Target: BrnT family toxin from Cytophagales, MAEFQWDSANIKHVIQDYPERANTTEEVESLFDDPKFNPLPDRVDSRGEQQYSGVGRSNQNRLLFVAFSVRNGQIRPISCRPAGRKARDSYAQDQEKTD
Binder: the starting nanobody, QVQLVESGGGLVQAGGSLRLSCAASGSINYVLASGWYRQAPGKERELVAAIDSVGRKFYADSVKGRFTISRDNAKNTVYLQMNSLKPEDTAVYYCNFLERQEINGRTLYDTYWGKGTPVTVSS

This is the structural model for those sequences.
């Protein structure tokens, strides 16, 4: 089971600012248990922190796009939203299971 | 303890080629993604190329058609073949690995950076 970093800043940004998305910390965390979750490197932010993003299927059976960083072995979610058409197509195009 | 070691950098004339290698030392489990970044003096570090766990590749527009990323999973090594080099490719090149591992029922995600390998392309 992965470990996560949540504080008031990312709870606000990921959960509270977008009530229509119906995100919960539990569902966001469940994306990282999807065996088809296949993140890619994304940008390095202005502070030099590496960001990643990917699409996963949640424990509520939603396809969600998540952006995150890794700090001290912990996942720090940055944003999470329902996957758009391009992200859904990319997820369906994952050829083989990685394990 | 995992360390990434870049090699293959150096001085080359414009139009030349270099092949960078990034090898993980130590005990590394499952590499979800790897990327090559570069940073020129006074500029932000930028993603140059990336490869995911199923071999899907990404390139920055500035290097498409000239650079090729590849990997050797048996050696936990990622390569960047740089052809048709230009002076604007001059930078320190860094590799990045994203690791996933399962330990005692826990899933850990870790990220690693190499120390960088300088590349200078003379006109």
């Amino acid at each position: 089971m992965a470990e996560f970093q949540w504080d008031s800043a990312n709870i606000k940004h990921v959960i509270q600012d977008y009530p229509e998305r119906a995100n919960t910390t539990e569902e966001v965390e469940s994306l990282f248990d999807d065996p088809k979750f296949n993140p890619l490197p994304d940008r390095v932010d202005s502070r030099g922190e590496q960001q990643y993003s990917g699409v996963g299927r949640s424990n509520q059976n939603r396809l969600l796009f998540v952006a995150f960083s890794v700090r001290n072995g912990q996942i720090r979610p940055i944003s999470c939203r329902p996957a758009g058409r391009k992200a859904r197509d990319s997820y369906a195009q994952d050829q083989e299971k990685t394990d | 303890q995992v360390q990434l070691v870049e090699s293959g950098g150096g001085l080359v004339q414009a139009g030349g080629s270099l092949r960078l290698s990034c090898a993980a030392s130590g005990s590394i489990n499952y590499v979800l993604a790897s990327g090559w970044y570069r940073q020129a003096p006074g500029k932000e570090r930028e993603l140059v190329a990336a490869i995911d766990s199923v071999g899907r590749k990404f390139y920055a527009d500035s290097v498409k058609g000239r650079f090729t990323i590849s990997r050797d999973n048996a050696k936990n090594t990622v390569y960047l073949q740089m052809n048709s080099l230009k002076p604007e490719d001059t930078a320190v090149y860094y590799c990045n690995f994203l690791e996933r591992q399962e330990i005692n029922g826990r899933t850990l995600y870790d990220t690693y950076w190499g120390k960088g390998t300088p590349v200078t392309v003379s006109s």

The structures and the binding effects described here are all computed inferences; none was measured in an experiment.

## Trial 1: V54G + T107I + T111A

The working design at this point was the starting nanobody. This mutant carried V54G in CDR2, with T107I and T111A in CDR3. Honestly, it looked like a wash in predicted binding.

Val54 had only grazed the target, near its Asn38, Asp94 and Gln95, and Gly54 did little more, near Asn38 and Lys97. Ile107 kept Thr107's backbone pairing with target Met1 and its packing against target Met1 and Ala2. Thr111 had hydrogen-bonded to target Tyr52 as well as packing on it; Ala111, having no hydroxyl, kept only the packing. The three changes came together, so none can be judged alone, and none was carried forward.

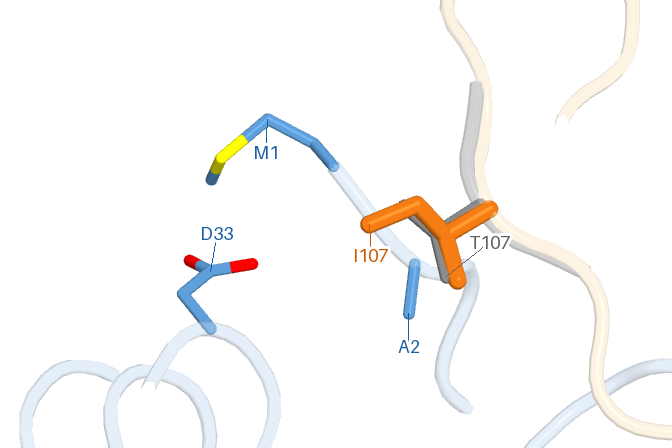
Close-up of T107I, with the old side chain in gray, the new one in orange, and target residues Met1, Ala2 and Asp33 in blue. These views use one predicted model apiece and draw its polar contacts as dashes; the text counts only contacts that most of the models share.

## Trial 2: T107I

This mutant made the CDR3 substitution T107I alone. The interaction between the target and the T107I variant was predicted to be essentially unaffected.

In this model Ile107 still packed on target Ala2, but the backbone hydrogen bond with target Met1 and the packing against that residue were gone. Binder Tyr109, two positions along, also lost its contact with Ala2. Those losses alone would have led one to expect a lower predicted affinity, so the contacts do not explain the level result. The working design kept Thr107.

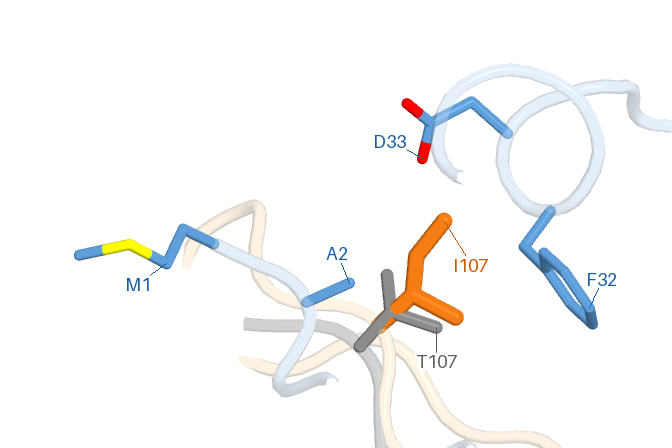
Close-up of T107I, with target residues Met1, Ala2, Phe32 and Asp33.

## Trial 3: S53Y + T107M + T111W

Three larger side chains went in together: S53Y in CDR2, and T107M and T111W in CDR3. Curator note — with these in place, the nanobody plausibly bound the target worse, according to the prediction.

In the working design, Ser53 hydrogen-bonded to target Asn38, Thr107 paired through its backbone with target Met1 and packed on Met1 and Ala2, and Thr111 hydrogen-bonded to target Tyr52. The mutant's placement on the target was too uncertain to read new contacts from. Added bulk at three contact points may have been hard to fit, but the blame cannot be divided among them. All three were dropped.

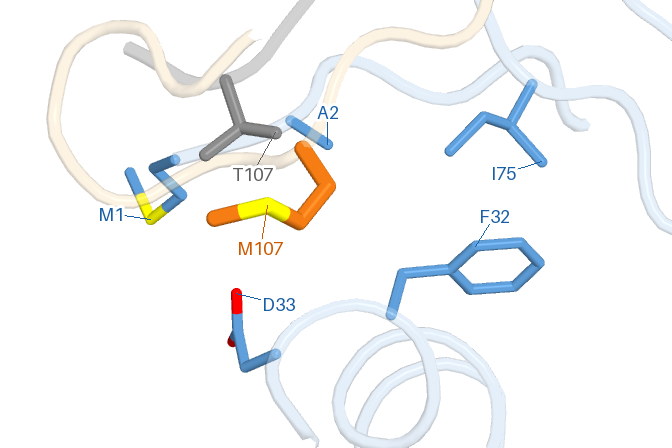
Close-up of T107M, laid onto the earlier design's pose, with target residues Met1, Ala2, Phe32, Asp33 and Ile75.

## Trial 4: Y109A

This mutant cut a CDR3 aromatic down to a methyl group with Y109A. Honestly, it looked like a large step backward in predicted binding.

Tyr109 had packed on target Ala2, Phe32 and Ile75, a greasy patch. The model could not place the alanine mutant reliably, so its own contacts are unknown. The likely reason for the drop is size: alanine is too small to cover what the tyrosine ring had covered. Tyr109 stayed.

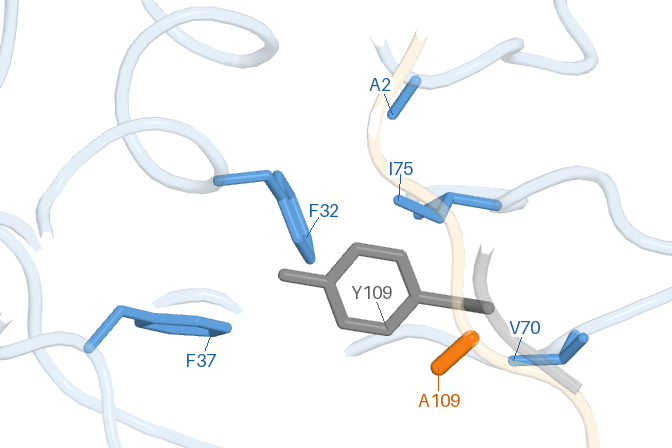
Close-up of Y109A, laid onto the earlier design's pose, with target residues Ala2, Phe32, Phe37, Val70 and Ile75.

## Trial 5: Y109K

At the same position, Y109K exchanged the ring for a long, positively charged chain. The interaction between the target and the Y109K variant was predicted to suffer badly.

Again the model gave no dependable placement, leaving only the old contacts, with target Ala2, Phe32 and Ile75, for comparison. Lysine has length but carries a charge, which is probably costly to bury against such nonpolar neighbors. The working design was unchanged.

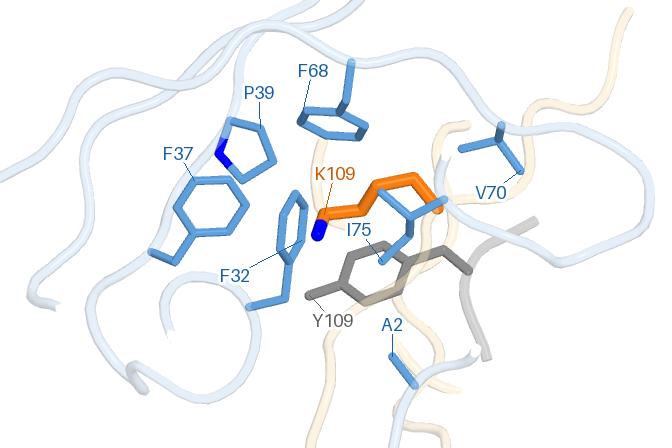
Close-up of Y109K, laid onto the earlier design's pose, with target residues Ala2, Phe32, Phe37, Pro39, Phe68, Val70 and Ile75.

## Trial 6: Y109G

Y109G removed the side chain altogether. Curator note — with Y109G in place, the nanobody plausibly bound the target far worse, by the model's estimate.

The mutant's pose was once more too doubtful to interpret. Glycine has no side chain to pack on target Ala2, Phe32 and Ile75, which probably accounts for the loss. Tyr109 was retained.

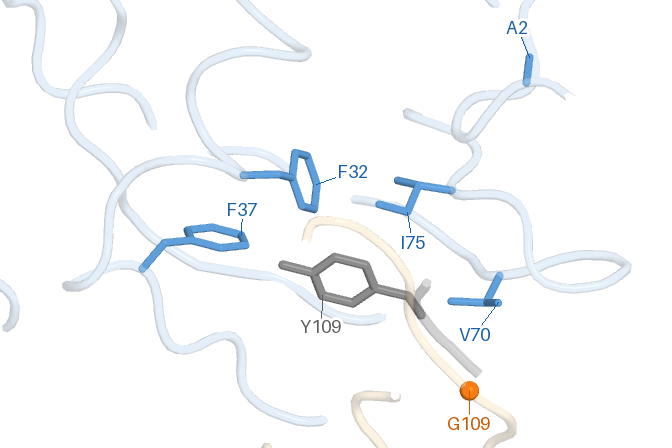
Close-up of Y109G, with target residues Ala2, Phe32, Phe37, Val70 and Ile75.

## Trial 7: Y109W

Y109W replaced one aromatic side chain with a larger one. Honestly, this mutant looked like a large improvement in predicted binding.

Where Tyr109 had packed on target Ala2, Phe32 and Ile75, Trp109 packed on Phe32, Phe37, Pro39, Phe68, Val70 and Ile75. Its backbone also paired with that of target Gly73. The one loss was elsewhere, where binder Asp52 stopped packing on target Asn38. The broader nonpolar surface of tryptophan probably suits this patch, which is rich in aromatic and aliphatic side chains. Y109W was carried forward into the working design.

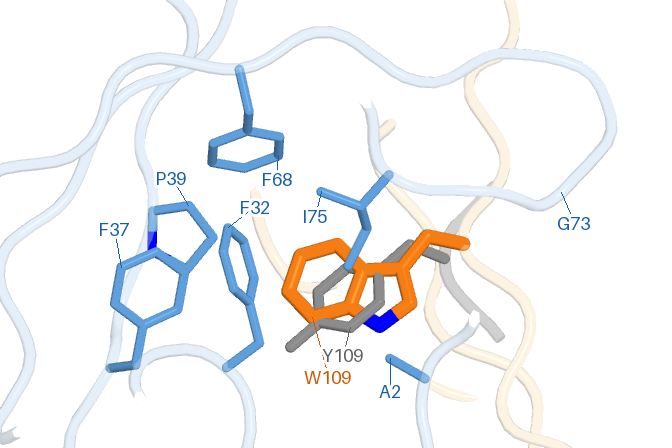
Close-up of Y109W, with target residues Ala2, Phe32, Phe37, Pro39, Phe68, Gly73 and Ile75.

## Trial 8: A33N + R106G + L108Y

This mutant combined A33N in CDR1 with R106G and L108Y in CDR3. The interaction between the target and the triple variant was predicted to suffer severely.

Asn33 gained contacts: its side chain hydrogen-bonded to the backbone of target Pro39, and it packed on Leu40, Pro41 and Tyr52, where Ala33 had touched only Pro41. Gly106, however, gave up Arg106's salt bridge with target Glu3, a plausible cost because an attraction between opposite charges disappeared. Tyr108 made only slight contact with target Gly73. Binder Tyr37 and Asn96 also lost contacts. The edits cannot be separated, and none was kept.

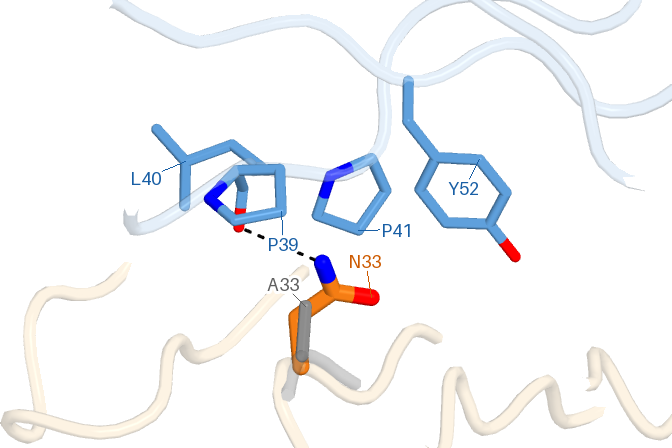
Close-up of A33N, with target residues Pro39, Leu40, Pro41 and Tyr52.

## Trial 9: L108Y

L108Y was then made alone. Curator note — with L108Y in place, the nanobody plausibly bound the target worse, again as a prediction.

Leu108 had skimmed target Glu3 and Gly73; Tyr108 skimmed only Gly73. So slight a change in contact does not really explain the drop. Leu108 stayed in the working design.

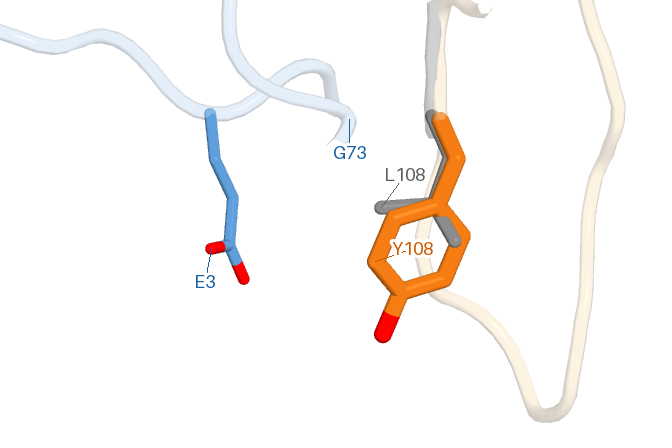
Close-up of L108Y, with target residues Glu3 and Gly73.

## Trial 10: T107P

T107P put a proline into CDR3. Honestly, this mutant looked like a large step backward in predicted binding.

Pro107 still packed on target Met1 and Ala2, but both of Thr107's hydrogen bonds to the backbone of Met1 were lost, one from its own backbone and one from its side chain. Nearby, Trp109 lost its backbone pairing with target Gly73, and Tyr37 no longer packed on target Pro41. Proline has no hydroxyl and a backbone poorly suited to hydrogen bonding, which probably explains the damage better than any loss of packing. Thr107 stayed.

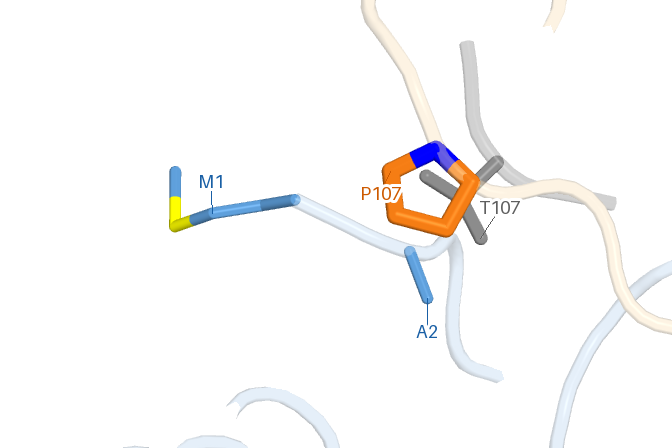
Close-up of T107P, with target residues Met1 and Ala2.

## Trial 11: V54G

V54G returned, this time alone. The interaction between the target and the V54G variant was predicted to be about the same.

Val54 and Gly54 both merely brushed target Asn38. Elsewhere, binder Asp52 gained a hydrogen bond and packing with Asn38, while Thr107 lost its backbone pairing with target Met1. A side chain that does so little can probably be removed cheaply. Val54 remained in the working design.

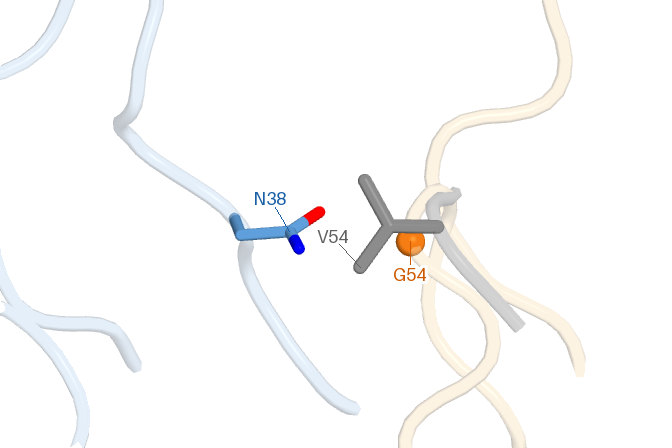
Close-up of V54G, with target residue Asn38.

## Trial 12: D52L

D52L changed an acidic CDR2 residue to a greasy one. Curator note — with D52L in place, the nanobody plausibly bound the target better, in the model's ranking.

Both Asp52 and Leu52 packed on target Leu40. Elsewhere, binder Tyr30 gained packing on target Thr98 and a side-chain hydrogen bond to its backbone, and Asp110 gained one to the backbone of target Gly73. Against that, Ser53 lost its hydrogen bond to target Asn38, and Thr107 its backbone pairing with target Met1. Removing a charge beside nonpolar Leu40 may have helped. D52L was carried forward.

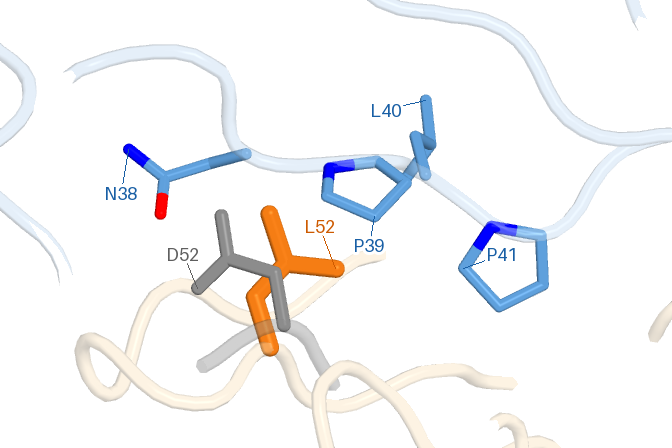
Close-up of D52L, with target residues Asn38, Pro39, Leu40 and Pro41.

## Trial 13: Y30R

Y30R exchanged a CDR1 aromatic for a positively charged side chain. Honestly, this mutant looked like a wash in predicted binding.

Tyr30 had packed on target Lys97 and Thr98 and hydrogen-bonded to the backbone of Thr98. Arg30 kept that hydrogen bond, gave up the packing, and formed a salt bridge with target Asp99. Leu52 also gained contacts with target Asn38 and Pro39. The new charge pairing probably made up for the lost packing. Tyr30 was kept.

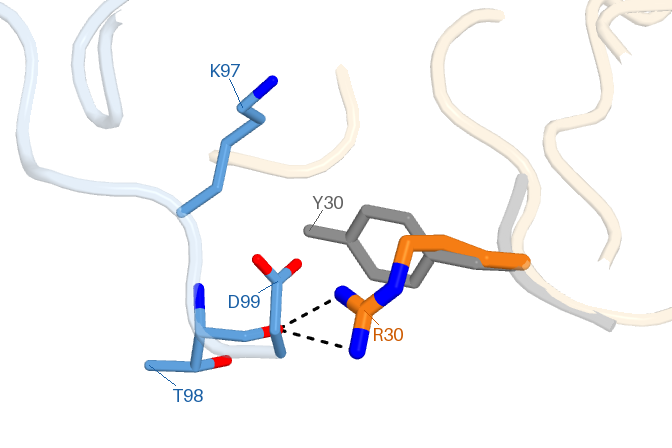
Close-up of Y30R, with target residues Lys97, Thr98 and Asp99.

## Trial 14: R100K

R100K swapped one positively charged CDR3 residue for another. The interaction between the target and the R100K variant was predicted to be almost unaffected.

Arg100 had only brushed target Asp99, and Lys100 made no steady contact at all. Elsewhere, Thr107 gained a side-chain hydrogen bond to the backbone of target Met1, while Asp110 lost its bond to the backbone of Gly73. With so little contact to begin with, little was probably at stake. Arg100 stayed.

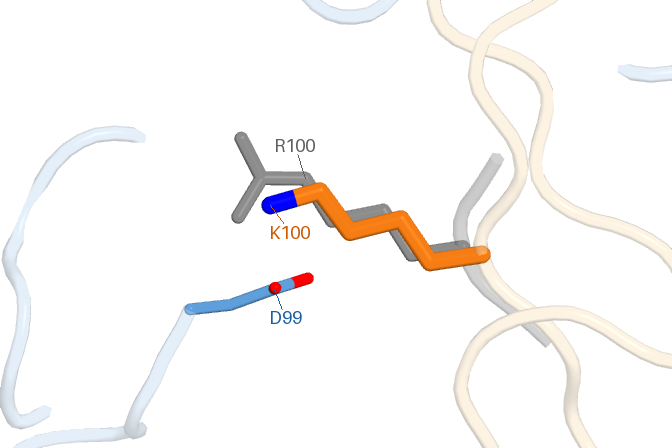
Close-up of R100K, with target residue Asp99.

## Trial 15: Y30S + L52E + L98M

This mutant joined Y30S in CDR1, L52E in CDR2 and L98M in CDR3. Curator note — with all three in place, the nanobody plausibly bound the target far worse, as computed.

Before the change, Tyr30 engaged target Lys97 and Thr98, Leu52 packed on target Leu40, and Leu98 packed on target Pro39 and Tyr52. The mutant could not be placed with confidence, so nothing can be said of its new contacts. Glu52 put a negative charge back beside Leu40, one possible contributor, but the trial does not isolate it. All three were dropped.

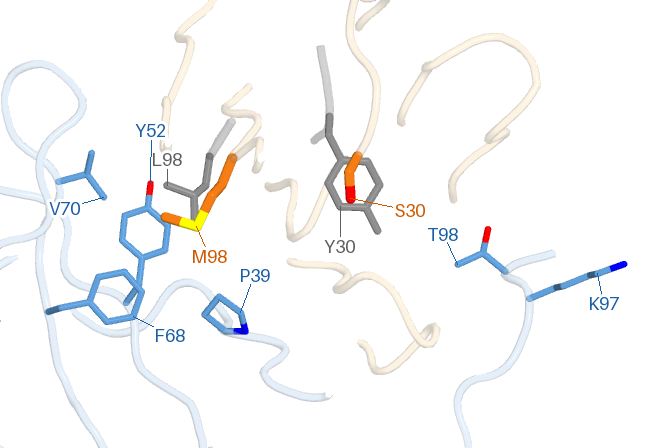
Close-up of Y30S and L98M, with target residues Pro39, Tyr52, Phe68, Val70, Lys97 and Thr98.

## Trial 16: W109L

W109L tested a smaller, non-aromatic side chain in the place of Trp109. Honestly, this mutant looked like a large step backward in predicted binding.

Leu109 still packed on target Phe32, Phe68 and Ile75, but contacts with Phe37, Pro39 and Val70 disappeared, as did the backbone pairing with Gly73. Ser53 regained its hydrogen bond to target Asn38, while Tyr30 lost its contacts with Thr98 and Asn96 its packing on Gln50. Leucine is greasy enough for the patch but probably too small to fill it. Trp109 stayed.

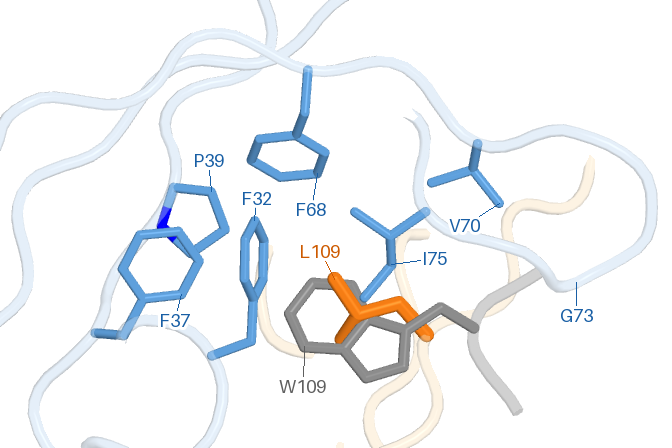
Close-up of W109L, with target residues Phe32, Phe37, Pro39, Phe68, Val70, Gly73 and Ile75.

## Trial 17: L52N + L108Y + D110F

This mutant combined L52N in CDR2 with L108Y and D110F in CDR3. The interaction between the target and this variant was predicted to benefit.

Asn52 kept the packing on target Leu40 and added a side-chain hydrogen bond to the backbone of Asn38. Tyr108 packed on target Glu3 and Gly73, where Leu108 had packed on Gly73 alone. Phe110 exchanged Asp110's hydrogen bond to the backbone of Gly73 for packing on that residue. Binder Arg56 gained contacts with target Leu40 and Ser90, though Leu32 and Leu98 both lost their packing on Pro39. The polar amide of asparagine plausibly suits the edge near Asn38, but the gain belongs to the set. All three substitutions were carried forward.

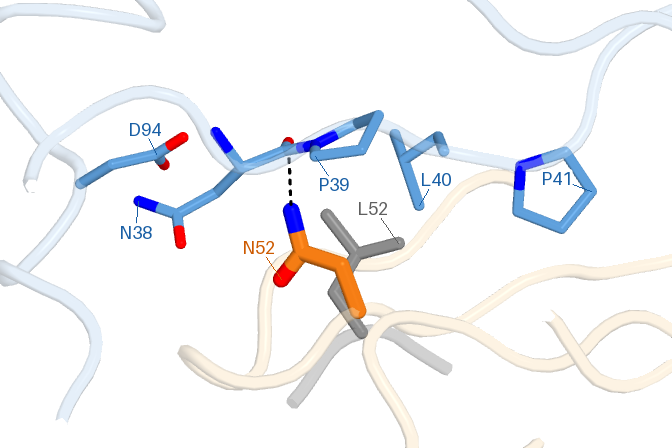
Close-up of L52N, with target residues Asn38, Pro39, Leu40, Pro41 and Asp94.

This last mutant was the best design overall, predicted to bind far better than the starting nanobody, from which it differed by D52N + L108Y + Y109W + D110F: QVQLVESGGGLVQAGGSLRLSCAASGSINYVLASGWYRQAPGKERELVAAINSVGRKFYADSVKGRFTISRDNAKNTVYLQMNSLKPEDTAVYYCNFLERQEINGRTYWFTYWGKGTPVTVSS

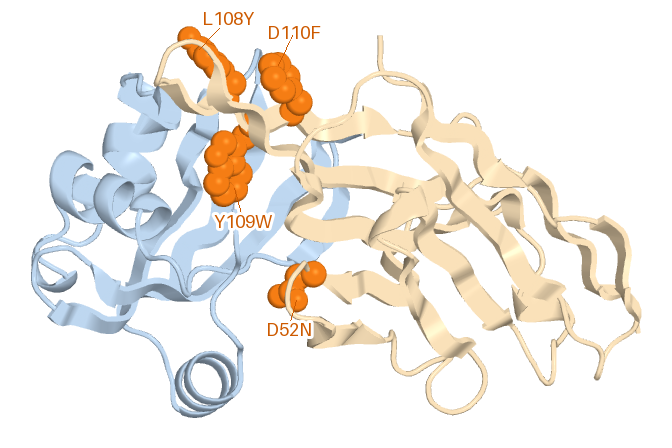
The whole final complex, with the target in pale blue, the binder in pale orange, and the side chains that differ from the start as orange spheres.

## What this target wants from a binder

The predictions favor, above all, a large aromatic side chain at position 109, facing the target's Phe32, Phe37, Pro39, Phe68, Val70 and Ile75. Tryptophan was predicted to be clearly better than tyrosine, while alanine, glycine, lysine and leucine all fell far behind. Small, charged or merely greasy side chains are best avoided there.

Position 107 sits where the binder's backbone can pair with target Met1, though that pairing came and went among designs without a clear effect on the predictions. Threonine and isoleucine ranked alike, and proline was predicted to be very harmful. Methionine appeared only within a losing group.

Position 52, beside target Leu40 and Asn38, seems to favor an uncharged side chain. Leucine improved on aspartate by itself; asparagine did well and glutamate badly, but each only in company.

Tyr108 and Phe110 belong to the best design, yet their separate value is unproven: Tyr108 alone ranked worse in an earlier background. Arg106, which pairs with target Glu3, looks worth keeping, though its loss was tested only alongside other changes. Positions 30, 54 and 100 tolerated the single substitutions tried, so they offer freedom more than gain.